# Side-chain replacements in a minibinder against an Aliidongia DUF1488 protein

The starting design was an 85-residue minibinder that laid two helices against a DUF1488 domain-containing protein from Aliidongia.

Target sequence: MPIFTFPDDAEWDDELRAVVFSVEVGEYRGQIRVPRSLFQSLLPVSPTPEACVEAFHLERARFEQAVERRIRERRLSPDGNIDLSIADLKQ

Starting binder sequence: SPEAEAEARREAIFDRLFEKYERELDEFNARNRARDAQIGDREELKRFAEQSWKTATEMRMAFYEELFKELAEEDAANRERRRRQ

Predicted starting complex, target first:
Amino acid sequence: MPIFTFPDDAEWDDELRAVVFSVEVGEYRGQIRVPRSLFQSLLPVSPTPEACVEAFHLERARFEQAVERRIRERRLSPDGNIDLSIADLKQ
Amino acid sequence: SPEAEAEARREAIFDRLFEKYERELDEFNARNRARDAQIGDREELKRFAEQSWKTATEMRMAFYEELFKELAEEDAANRERRRRQ
């Protein structure tokens, strides 16, 4: 079974209005997008790009776990990447 | 069939270890959320985030290590069962 690897490459993407990072597993290389709207569900204040990146780093393991579940369940977005939603963070 | 039984034993190993890993990670993430809410210093918060990521990565590697070990043991046991048929 291939091992999940997550590069340290997270950054804000102005066009996508999301924090983006990467996953590698076997031959698959995917871009993960955590939209600003997800951070609005998690944060008590209006999320600037900087606040979203900070929140991502504080919760990184939780986002990585959600990515693992999406890939194991074969639930990729139509373009072959992964757009996370608040539902992906539920237990 | 013998092949189906061997596959089922491998699946059971994966399911058990994966459930344990998922539960441990869920609990770890919950503890981290409680802890980070109490950290006011930005440098301490940054160090906490870095350590949390390292720890979670180690938990994932430990799951793979144990999985590969148990699957290897099951494969060896299955070869022994087939030898006796």
């Amino acid at each position: 079974m291939p091992i999940f690897t997550f590069p340290d490459d997270a950054e804000w993407d102005d066009e996508l209005r999301a924090v983006v990072f990467s996953v590698e597993v076997g031959e698959y290389r995917g871009q993960i997008r955590v939209p600003r709207s997800l951070f609005q569900s998690l944060l008590p204040v209006s999320p600037t790009p900087e606040a979203c990146v900070e929140a991502f780093h504080l919760e990184r393991a939780r986002f990585e776990q959600a990515v693992e579940r999406r890939i194991r369940e074969r639930r990729l977005s139509p373009d072959g990447n992964i757009d996370l939603s608040i539902a992906d963070l539920k237990q | 069939s013998p092949e189906a039984e061997a596959e089922a034993r491998r699946e059971a190993i994966f399911d058990r270890l994966f459930e344990k890993y998922e539960r441990e990670l869920d609990e770890f993430n919950a503890r981290n959320r409680a802890r980070d809410a109490q950290i006011g210093d930005r440098e301490e918060l940054k160090r906490f985030a870095e350590q949390s990521w390292k720890t979670a990565t180690e938990m994932r590697m430990a799951f793979y290590e144990e999985l590969f070990k148990e699957l290897a043991e099951e494969d060896a046991a299955n070869r022994e069962r087939r030898r006796r048929q």

Binder helix 1 ran along a largely polar, helical stretch of the target that included A61, R62, Q65, E68, R69 and R72. Helix 2 reached from target E54 and L58, past E64, to the mostly hydrophobic N-terminal loop bearing M1, I3, F4 and F6.

All structures and binding changes came from a computational model's assessment of each variant's interface, and none was measured. Each step made one replacement in the binder and was compared with the best design so far.

## Step 1: N29A

N29, on binder helix 1, rested against target A61 and R62 and hydrogen-bonded to Q65. Its replacement with alanine was predicted to be severely damaging. The variant could not be placed reliably on the target, plausibly because a methyl group offers neither the amide's hydrogen bond nor its contact area.

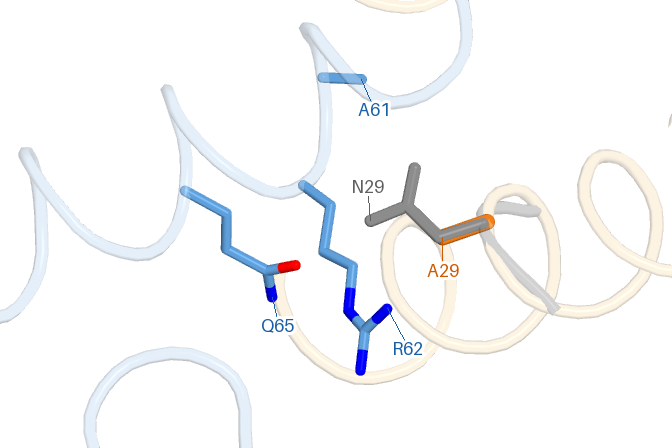
N29A on the earlier design's pose, with the old side chain gray, the new one orange and target A61, R62 and Q65 blue. Each close-up shows one of several predicted models, with close polar atoms joined by dashes; the description keeps to bonds found in a majority of the models.

## Step 2: R60I

Isoleucine replaced binder R60 on helix 2, which had formed salt bridges with target E64 and E68, touched F6 and hydrogen-bonded to the F4 backbone. The variant was predicted to bind more weakly. It adopted a different pose, with I60 against target I3 and F4, suggesting that the salt bridges had helped set the original orientation.

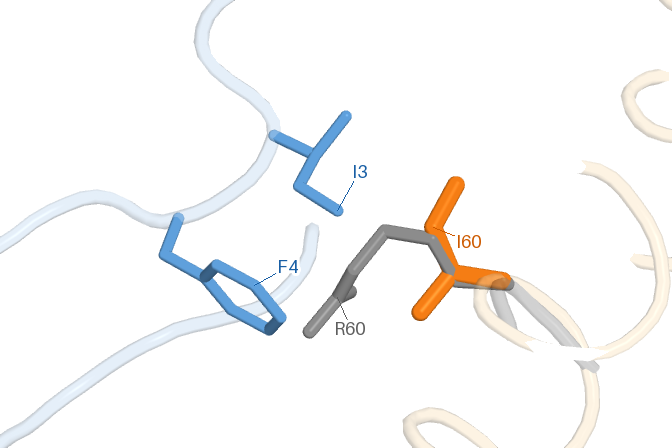
R60I near target I3 and F4, with the old binder superimposed on the new pose.

## Step 3: L25Q

Binder L25, which lay against target Q65 from helix 1, became glutamine. This was predicted to destabilize the complex greatly. Q25 only grazed Q65, while binder W53 lost target D8 and binder R60 lost its bond to the target F4 backbone. Leucine probably supplied close nonpolar packing that a flexible amide could not.

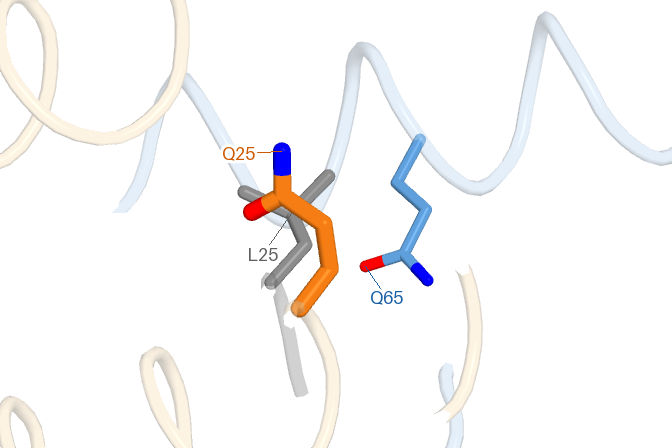
L25Q beside target Q65.

## Step 4: E22Q

On binder helix 1, E22 made a hydrogen bond to target Q65 and a salt bridge with R69. Changing it to glutamine was predicted to improve binding, and E22Q was carried forward.

Q22 hydrogen-bonded to target Q65, E68 and R69, and its backbone also bonded to Q65. Binder F18 gained contact with target E68, although binder R60 lost its bond to target F4 and binder M61 left target I3. An amide both donates and accepts hydrogen bonds, so it probably suited a site flanked by opposite charges better than a carboxylate that would repel E68.

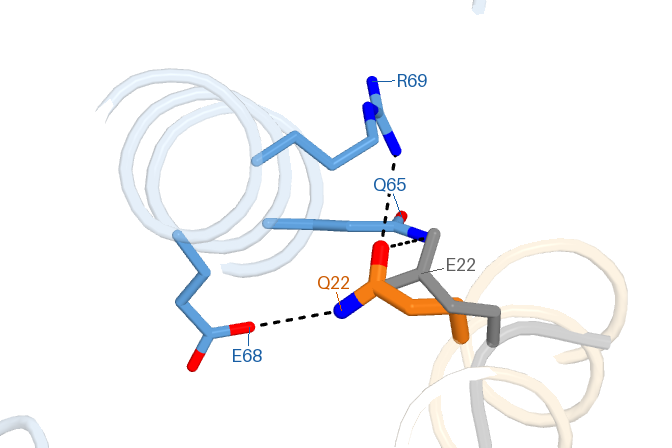
E22Q among target Q65, E68 and R69.

## Step 5: F28V

Valine replaced binder F28, a helix 1 residue that only brushed target A61. Much weaker binding was predicted. V28 made no consistent contact with the target. The contacts did not explain so large an effect, though the ring may have supported the binder's own fold.

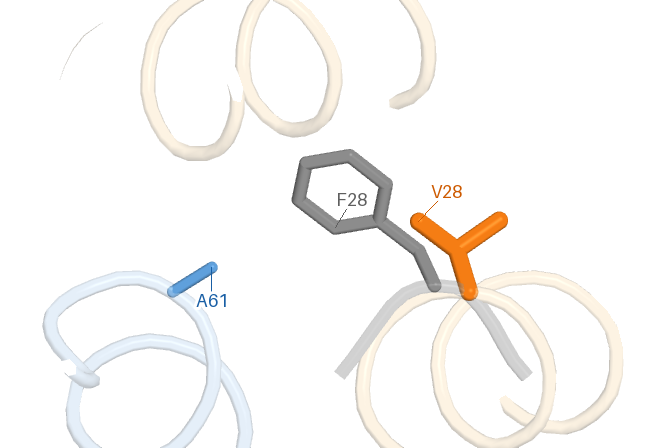
F28V near target A61.

## Step 6: F18L

The ring of binder F18, on helix 1, lay against target E68 and R72. Leucine in its place was predicted to be very harmful. No dependable pose emerged, perhaps because those long target side chains needed a broad aromatic face to rest on.

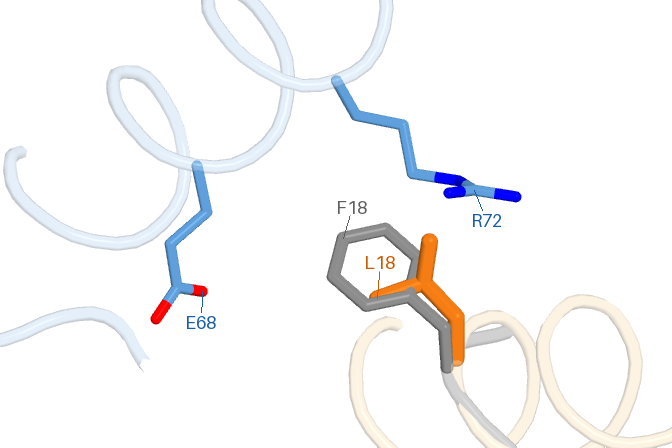
F18L on the earlier design's pose, beside target E68 and R72.

## Step 7: N29D

Binder N29, in contact with target A61, R62 and Q65, was changed to the similarly shaped aspartate. The replacement was predicted to impair binding severely, and the binder's placement became uncertain. Shape alone seemed insufficient, since aspartate cannot donate a side-chain hydrogen bond and would bring negative charge near target E59.

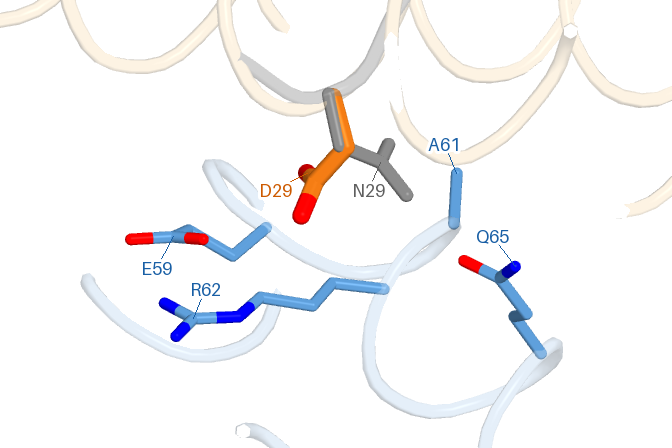
N29D on the earlier design's pose, with target E59, A61, R62 and Q65.

## Step 8: R42Y

R42, on binder helix 2, formed a salt bridge with target E54. Tyrosine here was predicted to destabilize the complex markedly. The model found no convincing arrangement, possibly because a neutral ring could not replace the charge pair securing this end of the interface.

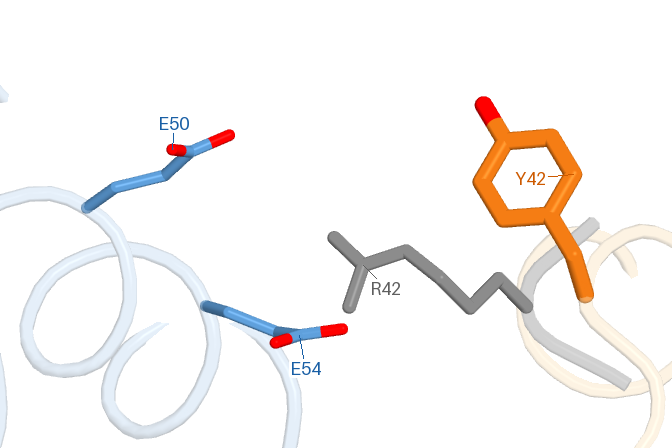
R42Y on the earlier design's pose, near target E50 and E54.

## Step 9: Y21K

Lysine replaced binder Y21 on helix 1, which had both touched and hydrogen-bonded to target E68. The variant was predicted to bind far more weakly. K21 formed a salt bridge with E68, but binder Q22 lost hydrogen bonds to target Q65 and E68. The new charge pair apparently did not make up for the disturbed network.

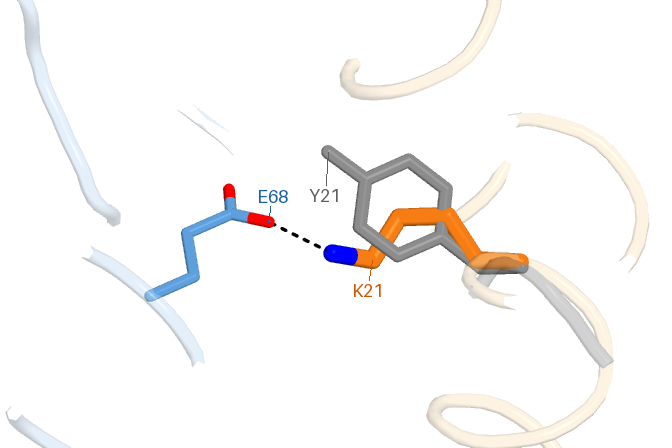
Y21K beside target E68.

## Step 10: R60K

Binder R60, which bridged target E64 and E68 and leaned on F6, became lysine. This was predicted to be highly damaging, and no trustworthy pose was obtained. Positive charge was retained, so the site probably depended on arginine's reach and its flat guanidinium group, which can engage both carboxylates.

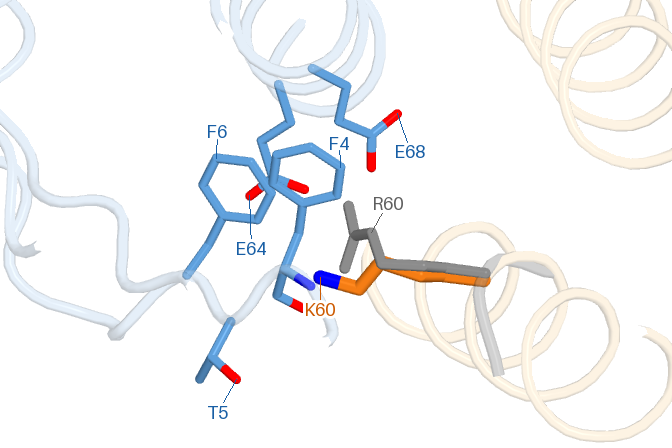
R60K on the earlier design's pose, with target F4, F6, E64 and E68.

## Step 11: Y21F

Phenylalanine at binder position 21 removed the hydroxyl through which tyrosine bonded to target E68. The change was predicted to impair binding greatly. F21 had no lasting target contact and the pose shifted, separating binder F14 from target M1 and binder N29 from target A61. Together with Y21K, this suggested a need for a hydrogen-bonding group held on a rigid ring.

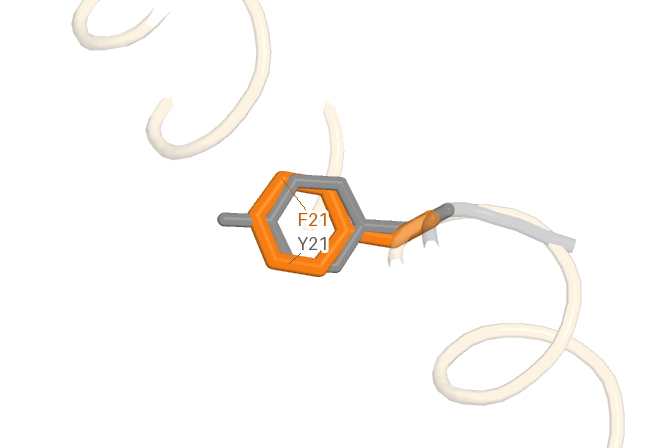
Y21F, with the old binder superimposed on the new pose.

## Step 12: R42W

Tryptophan took the place of binder R42, the salt-bridge partner of target E54. It was predicted to be very harmful and left the binding mode unresolved. As with tyrosine, aromatic bulk seemed a poor substitute for positive charge beside an acidic surface.

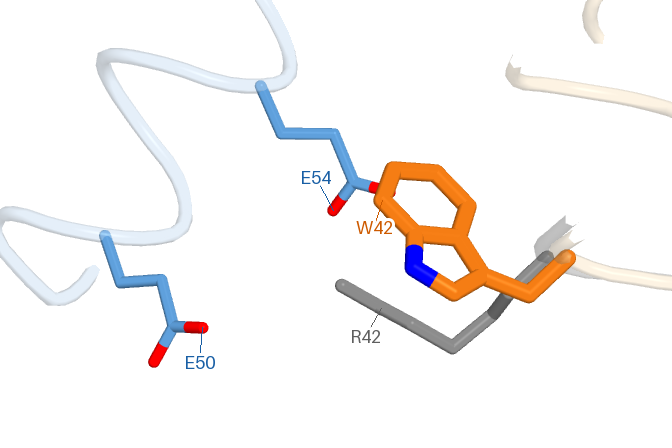
R42W on the earlier design's pose, near target E50 and E54.

## Step 13: D36E

Binder D36, on helix 1, made only glancing contact with target L58. Lengthening it to glutamate was predicted to be tolerated, with essentially no change in binding, and the replacement was not kept. E36 sat near the like-charged target E59, while binder E11 gained a salt bridge with target R72. One acid probably fitted this spot no better than the other.

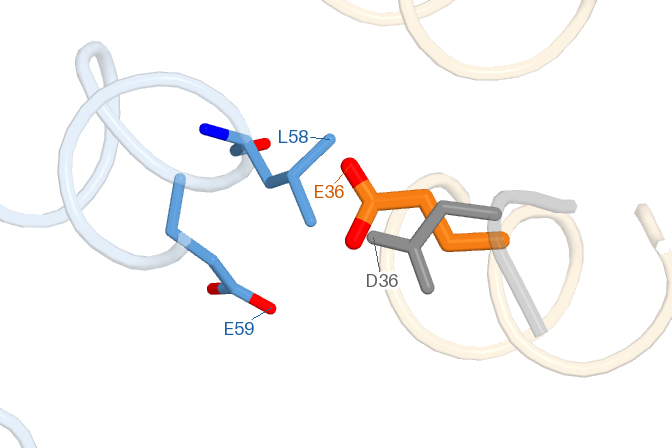
D36E beside target L58 and E59.

## Step 14: R60V

Binder R60, whose partners were target F6, E64 and E68, was shortened to valine. A large destabilization of the complex was predicted. The binder settled differently, with V60 against target I3, F4 and V25. As with isoleucine, hydrophobic contacts apparently could not compensate for the lost salt bridges.

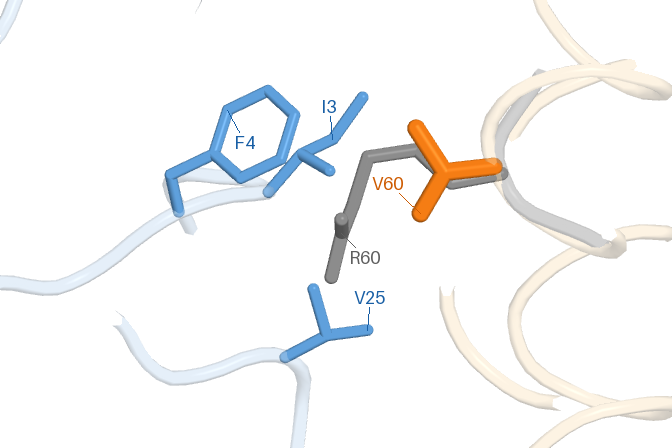
R60V near target I3, F4 and V25, with the old binder superimposed on the new pose.

## Step 15: D36I

Isoleucine replaced binder D36, which scarcely reached target L58. The variant was predicted to bind more tightly and became the best design so far, carrying E22Q+D36I. I36 packed against L58, although binder F68 lost contact with target I3. Unlike either acid, isoleucine offered a nonpolar surface to the leucine and no charge to repel target E59, which probably explained the gain.

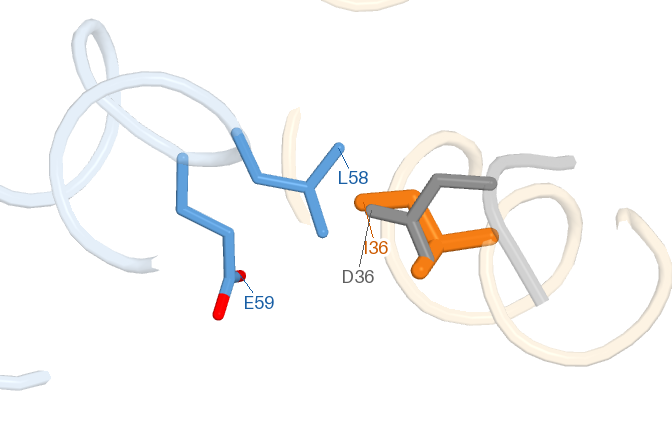
D36I beside target L58 and E59.

## Step 16: N29Q

Binder N29, still lying on target A61 and R62 and bonded to Q65, was extended to glutamine. This was predicted to be strongly damaging. Q29 kept the packing but not the hydrogen bond. Binder D26 and R33 lost contacts with target R69 and R62, respectively, while binder F68 regained target I3. The extra methylene likely carried the amide out of position.

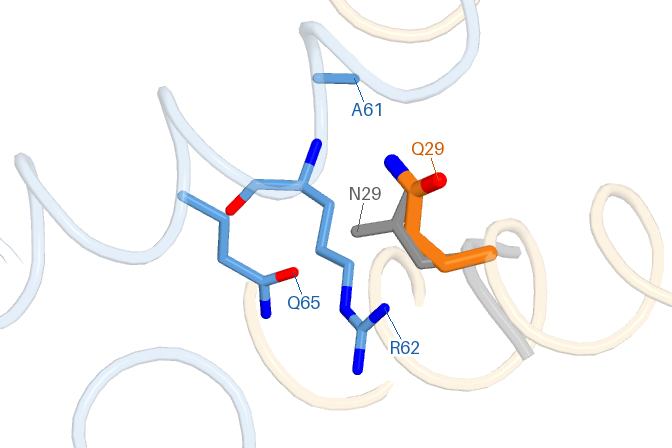
N29Q with target A61, R62 and Q65.

## Step 17: Q22Y

Tyrosine replaced binder Q22, which hydrogen-bonded to target Q65, E68 and R69. Binding was predicted to weaken sharply. Y22 kept the backbone bond to Q65, lay against Q65 and R69 and bonded to the R69 backbone, but the bonds between side chains disappeared and binder F18 left target E68. These losses seemed to outweigh gains elsewhere, including a salt bridge from binder R33 to target E59.

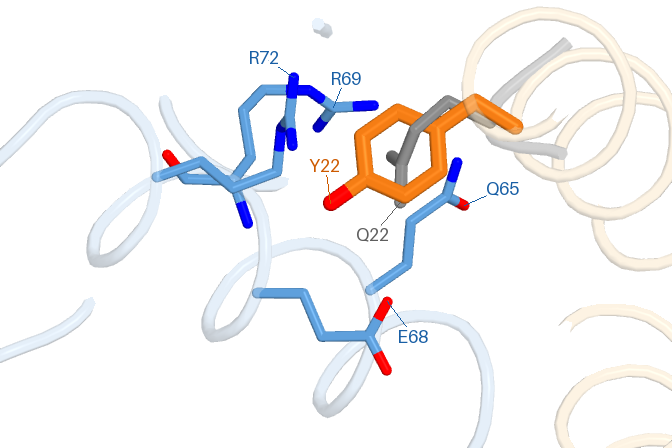
Q22Y among target Q65, E68, R69 and R72.

## Step 18: F18Y

Binder F18, resting on target E68 and R72, became tyrosine. The replacement was predicted to be harmless but offered no clear gain, so it was not retained. Y18 stayed against R72 and hydrogen-bonded to E68, while binder Q22 lost its own bond to that residue. Among other changes, binder D15 and D26 lost salt bridges and R33 gained one. The preserved ring probably mattered most, with the other exchanges roughly cancelling.

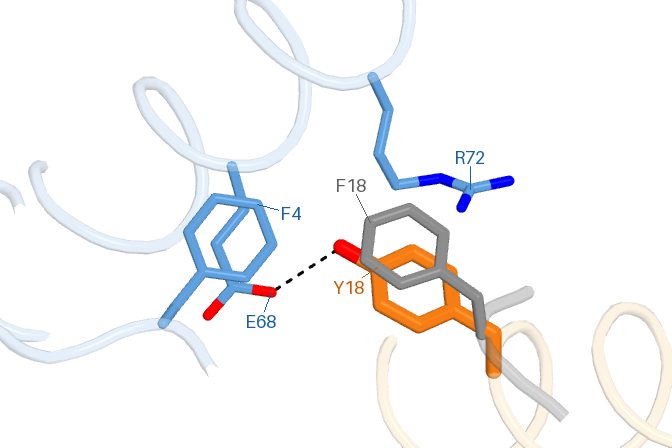
F18Y with target F4, E68 and R72.

## Step 19: R60A

Alanine truncated binder R60, removing the group that met target F6, E64 and E68. It was predicted to impair binding severely. A60 lay against target F4 and V25 in a different pose, again suggesting that arginine held helix 2 in register.

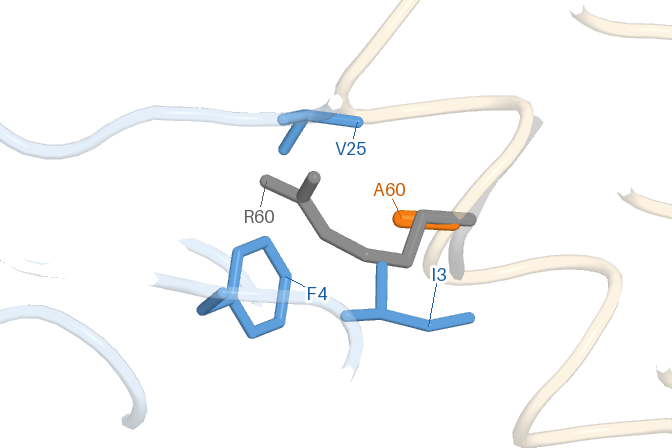
R60A near target I3, F4 and V25, with the old binder superimposed on the new pose.

## The final design: E22Q+D36I

The best design overall carried E22Q+D36I. Its interface was modelled with confidence, and it was predicted to bind far more tightly than the starting design.

Final binder sequence: SPEAEAEARREAIFDRLFEKYQRELDEFNARNRARIAQIGDREELKRFAEQSWKTATEMRMAFYEELFKELAEEDAANRERRRRQ

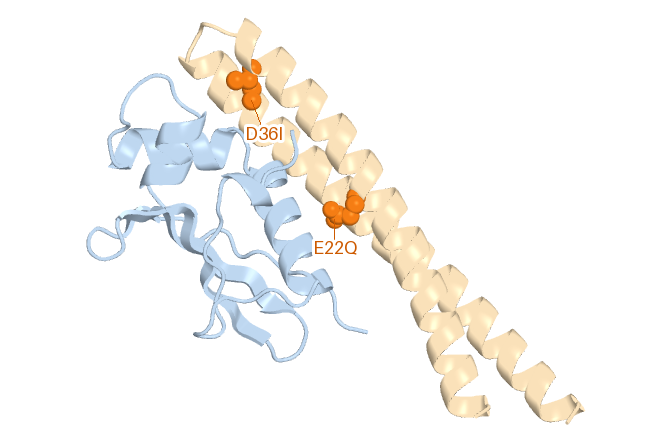
The whole final complex, with the target pale blue, the binder pale orange and the E22Q+D36I side chains as orange spheres.

## What the target wanted from a binder

The predictions favored a closely fitted polar network around target Q65, E68 and R69, built from glutamine at binder position 22, asparagine at 29 and tyrosine at 21. Around it they favored an aromatic ring at binder position 18 against target R72, leucine at 25 against target Q65, and a hydrophobic side chain at 36 against target L58. Binder F28 also appeared to matter despite its minimal contact.

On helix 2, the predictions favored arginines facing target acids, with binder R42 opposite E54 and binder R60 between E64 and E68. They argued against aromatic rings at binder position 42 and against lysine or aliphatic residues at 60. On helix 1 they disfavored a bulky ring at 22, an amide at 25 and acids at 22, 29 or 36. Chemical similarity was no safeguard, since N29D, N29Q, Y21F and R60K were all predicted to be severely damaging.